Engineer: The target is 8-oxo-dGTP diphosphatase from Rhizophagus irregularis.

Target sequence: MAYIRGQGFITIEYDCWASMRKHLLLVSTVVINDNLQLLISRRNDDVEALAGHWQFPGGKVEDNEECSAAALRELKEETGIEIFDKLFHWKHFHFNSSTYEGIDIFLVYTTQGSRHMEKEKNSEWIFVPLHELQSYSPLCPSIYTAIDAGLNDCIVTNSCYNVLNSGELVSLGE

Starting minibinder: GRITISIDDLIKLLNREKRYEPSEAPFVDEIIETLENGEDPTDDMLRKIVKVVHFHPDHGLANDVTVTVQ

Structure prediction before any mutation:
């Protein structure tokens, strides 16, 4: 491992570590209704990670599970929302970490309501207007990353004239 | 891989790390003191810095820190 320090900066050169643990992949689903509202919930104060942060539905990808299957499974388990078609894969964000490989973010437009399936883990799921999303603080870091990568524009561009007619999701720039 | 970060921004991330991994706070404080004194970090300190820069809650947020990652 090498480093250079100068001008108030540090630059570090490093190799990947052979002893790094298996990287876990995360998924998250942005659920949008026909009023441009997004489904979020607050993580309970007693959870081990990101306690009190507002989140989209999601979780870890299991062994031998595809990312889209994990997103559908987590959505149903946490909110009771069932999508019978594939979710639309928007972006992957890579983490250079010892624990997580990254997160895949999916979108779905639906008129379904949510159910509070896991009361021990999070608050009731609520639909909030897109323009009020950042007033829910703190958001999970992946949500800030998604906003910086153009999530708001993506949602608005693909809104209700082309997308919400049956709860089906339109492909987002494949 | 390679990271580049200002010392001021790195100290912000290190202070946040103490909240997320409180058991490592004494070691993180040693890293901060080493950086503030202009001393050479150990290899273990450099490993911790790389981990903190790659996995922090503000990764991808525009306004608190600037990191170049390659």
């Amino acid at each position: 491992m090498a480093y250079i320090r100068g001008q108030g900066f540090i630059t570090i050169e490093y190799d990947c570590w052979a002893s790094m643990r298996k990287h876990l992949l995360l998924v998250s689903t942005v659920v949008i209704n026909d009023n441009l509202q997004l489904l979020i919930s607050r993580r309970n104060d007693d959870v081990e990670a990101l306690a009190g942060h507002w989140q989209f539905p999601g979780g870890k990808v299991e062994d031998n599970e595809e990312c889209s299957a994990a997103a559908l499974r987590e959505l149903k388990e946490e909110t009771g929302i069932e999508i019978f078609d594939k979710l639309f894969h928007w972006k992957h964000f890579h983490f250079n970490s010892s624990t997580y490989e990254g997160i895949d973010i999916f979108l779905v437009y639906t008129t379904q309501g949510s159910r509070h399936m896991e009361k021990e883990k999070n608050s009731e799921w609520i639909f909030v207007p897109l323009h009020e999303l950042q007033s829910y603080s703190p958001l999970c870091p992946s949500i800030y990353t998604a906003i910086d990568a153009g999530l708001n524009d993506c949602i608005v561009t693909n809104s209700c004239y082309n997308v919400l007619n049956s709860g089906e999701l339109v492909s987002l720039g494949e | 891989g390679r990271i580049t970060i200002s010392i001021d921004d790195l100290i912000k991330l290190l202070n946040r790390e103490k909240r997320y991994e409180p058991s490592e706070a004494p070691f993180v404080d040693e890293i901060i003191e080493t950086l503030e004194n202009g001393e050479d970090p150990t290899d273990d300190m450099l490993r911790k810095i790389v981990k903190v820069v790659h996995f922090h809650p503000d990764h991808g947020l525009a306004n608190d820190v600037t990191v170049t990652v390659q």

Analyst: All structures here are models, and whether a change strengthens, weakens or preserves binding is computed, not measured.

Engineer: Would a binder with D40L and L61Y be preferred over the starting baseline?

Analyst: No, neither design is predicted to bind better. Both changes sit in loops. Leucine at 40 still packs on target Y3 but loses the aspartate's hydrogen bond, while the larger Y61 rests on target T145, which leucine only grazed. The effects may cancel, or both may be small.

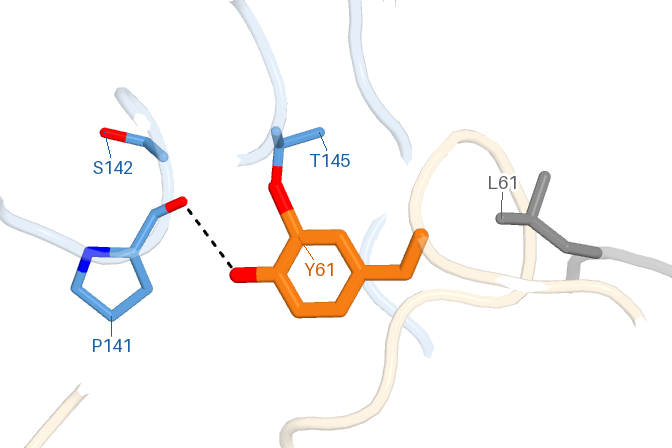
L61Y near target P141, S142 and T145, with the old side chain gray, the new one orange and target residues blue. Only one of the repeated predictions is pictured each time, with dashes for its possible hydrogen bonds; the description keeps to bonds found in a majority of the models.

Engineer: Is the interaction likely to be reinforced by R47K with H54L?

Analyst: No, it is likely left as is. In the binder's third helix, K47 lies against target M1 as arginine did. L54 keeps the packing on target Y14 but cannot hydrogen-bond to it. The pose shifts, and binder V50 also reaches target M1.

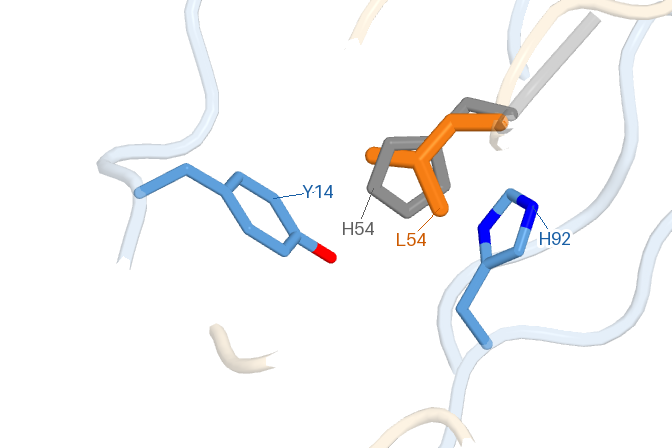
H54L beside target Y14 and H92.

Engineer: Does L46Y improve recognition of the target?

Analyst: No, predicted recognition worsens. This third-helix leucine nestles against target M1, Y3 and I12. The variant cannot be placed reliably, so I can only infer that a bulky ring with a polar tip fits that largely hydrophobic site poorly.

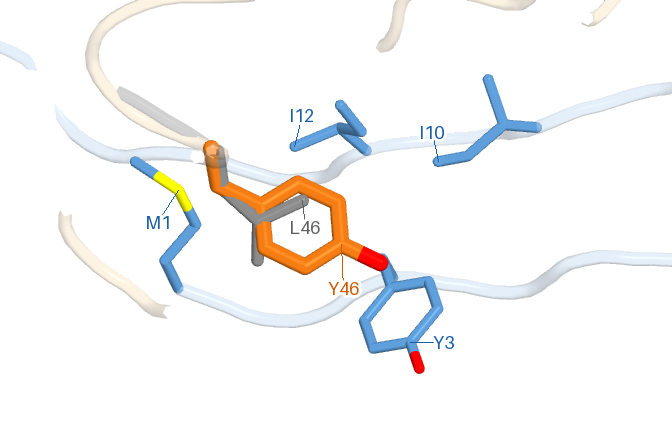
L46Y overlaid on the earlier pose, among target M1, Y3, I10 and I12.

Engineer: I only have budget for variants that improve binding. Does F55Y qualify?

Analyst: It doesn't; predicted binding is flat. The third-helix phenylalanine packs on target Y100. In a shifted pose, tyrosine instead meets target S97 and S98 and hydrogen-bonds to the S98 backbone, apparently an even trade.

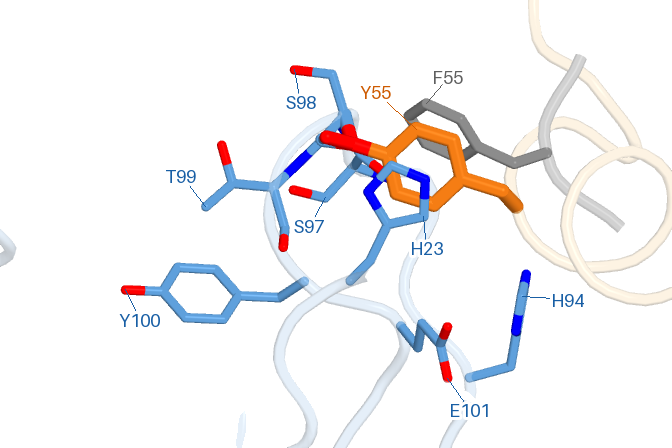
F55Y with target residues including S97, S98 and Y100.

Engineer: Could G60D cost the binder some of its grip?

Analyst: No, the modelled grip stays as before. The pose moves, but neither residue at this loop position keeps in contact with the target, so the new charge seems to have no partner.

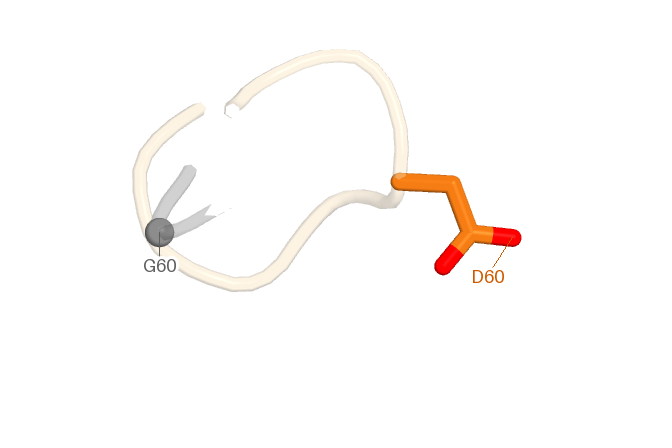
G60D, with no target residue close enough to draw.

Engineer: Would A62N be preferred over the baseline?

Analyst: No, they are predicted to bind about equally. The pose shifts again, yet asparagine, like alanine, finds no lasting target contact from this loop, despite its hydrogen-bonding amide.

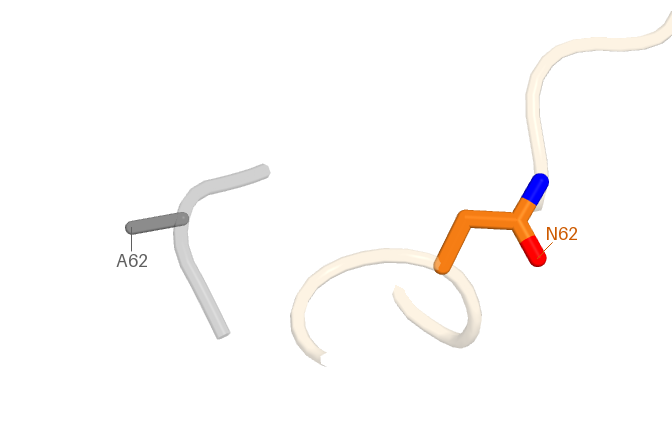
A62N, with no target residue within drawing range.

Engineer: Is P57Y likely to reinforce the interaction?

Analyst: No, it probably makes little difference. The third-helix proline packs on target P141, whereas tyrosine lies against target N96 and S97 in an altered pose. Binder F55 now meets target L50 and P141, and binder D58 hydrogen-bonds to target T99. New contacts need not mean a net gain.

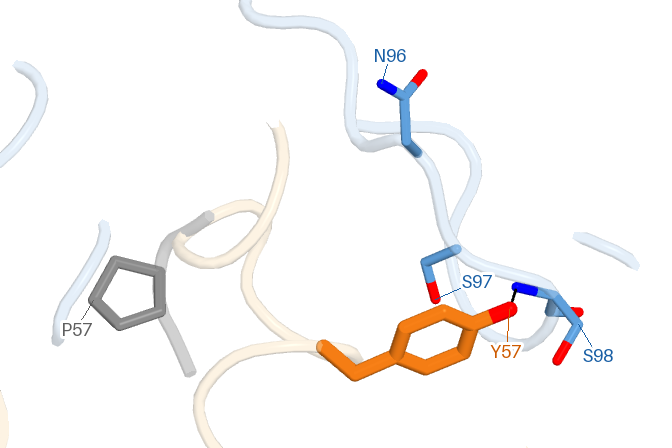
P57Y next to target N96, S97 and S98.

Engineer: Does K51R confer better recognition?

Analyst: No, predicted recognition is essentially unaffected. The lysine, also in the third helix, has no stable target contact, while the longer arginine reaches target M20 and S98. As the pose shifts, binder R47 and V50 also touch target M20, and binder F55 touches target S98. The baseline remains the starting design.

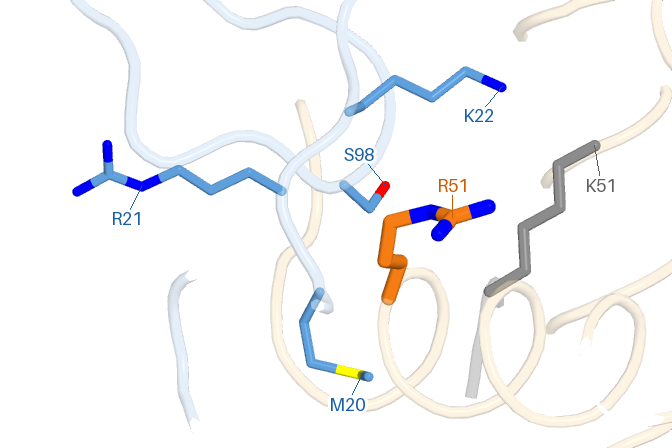
K51R near target M20, R21, K22 and S98.

Engineer: Does I5N together with G60D earn a place in my budget?

Analyst: It doesn't; predicted binding goes down. I5 lies in the binder's first strand and pairs, backbone to backbone, with target I10. The variant has no dependable pose. Since G60D alone was neutral, I5N is the likely cause, perhaps because asparagine is polar and supports a strand less well than branched isoleucine.

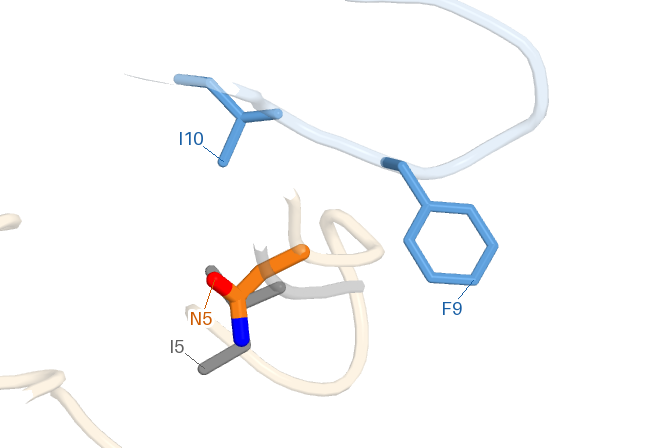
I5N overlaid on the earlier pose, beside target F9 and I10.

Engineer: Could P57L loosen the grip?

Analyst: No, the predicted grip tightens, and this becomes the baseline. Position 57 leaves target P141 for N96 as the pose shifts. Binder F55 settles on target L50 and P141, and binder D58 hydrogen-bonds to target S97. Tyrosine caused a similar rearrangement without benefit, so removing proline is not enough. The smaller leucine may fit better, though the contacts don't establish that.

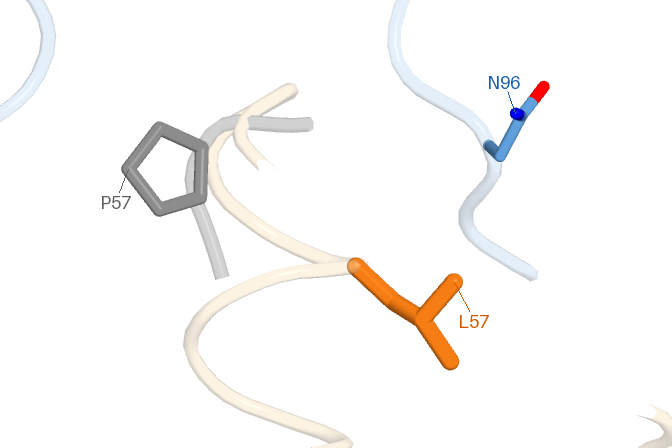
P57L beside target N96.

Engineer: Would adding I5W and D40P be preferred over this baseline?

Analyst: No, the baseline is predicted to bind better. W5 keeps the backbone pairing with target I10, but binder I3 stops packing on target I12. P40 still touches target Y3, without the hydrogen bond. Tryptophan may crowd the strand, or proline may constrain the loop; this step cannot separate them.

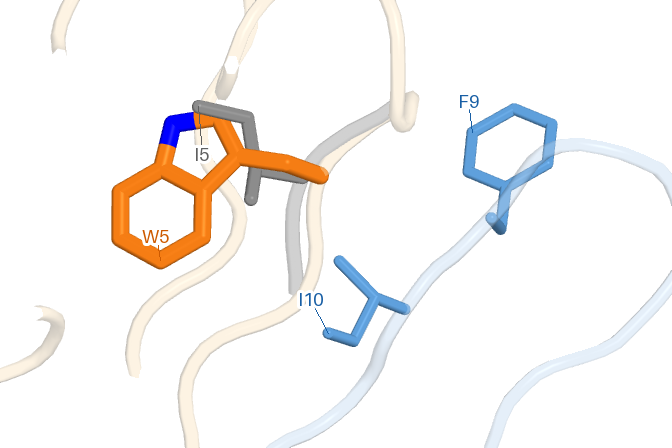
I5W alongside target F9 and I10.

Engineer: Is E39P likely to reinforce the interaction?

Analyst: No, it likely undermines it. The loop glutamate only brushes target R5, and proline makes no lasting contact. That small difference explains little, although losing a negative charge near arginine or stiffening the loop could matter.

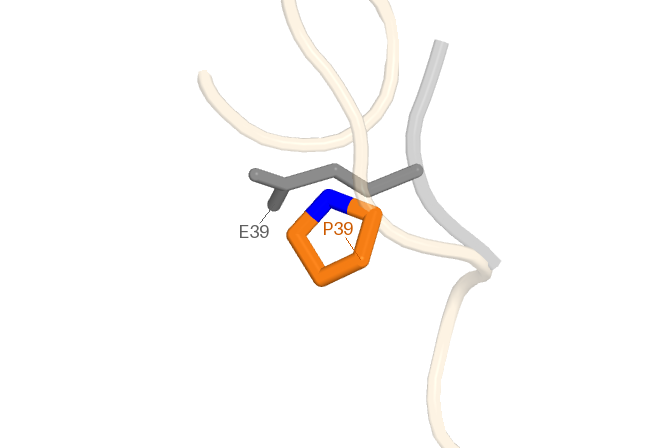
E39P, with no target residue near enough to show.

Engineer: Does I7M improve recognition?

Analyst: Yes, predicted recognition improves, so it joins P57L in the baseline. At the start of the first helix, methionine retains the packing on target R5 and I10 and the backbone hydrogen bond to target G8. It gives up packing on target G8 and F9, and binder D58 loses touch with target Y100. These losses don't explain the gain; a flexible, unbranched chain may simply sit more comfortably.

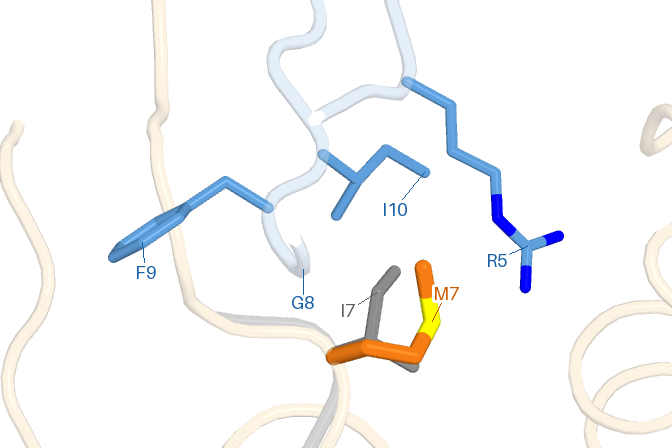
I7M among target R5, G8, F9 and I10.

Engineer: Does G1M with H59N qualify for the budget?

Analyst: It qualifies; predicted binding goes up, and both are carried forward. Binder M1 keeps glycine's backbone pairing with target Y14 and adds a hydrophobic side chain against the rings of target Y14 and W17. In the third helix, N59 keeps histidine's contact with target P141 but not target L50. Binder D58 regains target Y100, while binder P22 leaves target P138. The aromatic packing is a plausible reason, but neither change appears alone.

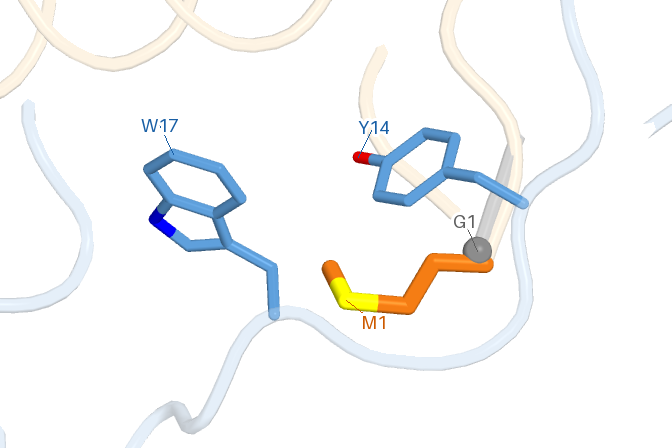
G1M against target Y14 and W17.

Engineer: Could K51I cost some grip?

Analyst: Yes, the predicted grip loosens sharply, and the baseline stands. In this baseline K51 packs on target W17. Isoleucine does too, but elsewhere binder E21 loses its hydrogen bond to target H53. Arginine was tolerated in the starting design, so a long, charged chain may suit this helix better than a branched hydrophobic one. The contacts alone hardly explain so large a drop.

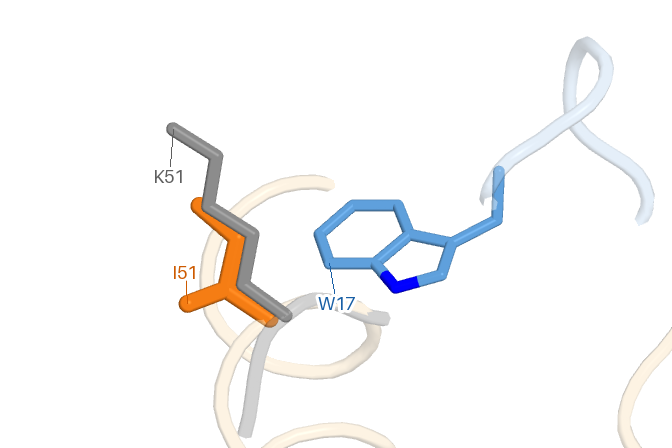
K51I beside target W17.

Engineer: Which design is best overall?

Analyst: The one carrying G1M, I7M, P57L and H59N. It is predicted to bind far better than the start, with a confidently modelled interface.

Final sequence: MRITISMDDLIKLLNREKRYEPSEAPFVDEIIETLENGEDPTDDMLRKIVKVVHFHLDNGLANDVTVTVQ

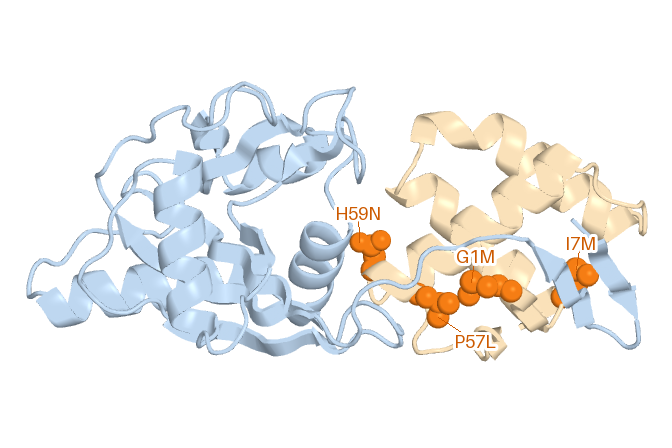
The final complex, with the target pale blue, the binder pale orange and the changed side chains as orange spheres.

Engineer: What does this target want from a binder?

Analyst: The predictions favor a strand, binder positions 1 to 6, whose backbone pairs with target I10, I12 and Y14, with binder R2 forming a salt bridge to target E13. Around it they favor hydrophobic side chains: methionine at 7, isoleucine at 3 and 5, leucine at 46 and, less certainly, methionine at 1. Binder V50, K51 and H54 cover target W17.

Nearby, binder Y20, F55, N59 and L61 gather on target P141, with polar links from binder R19 to target D148, E21 to target H53 and D58 to target S97. Leucine is favored at 57, though it keeps no steady contact in the final model.

The predictions argue against tyrosine at 46, proline at 39, asparagine at 5, I5W combined with D40P, and especially isoleucine at 51. The polar changes at loop positions 60 and 62 offer no predicted gain.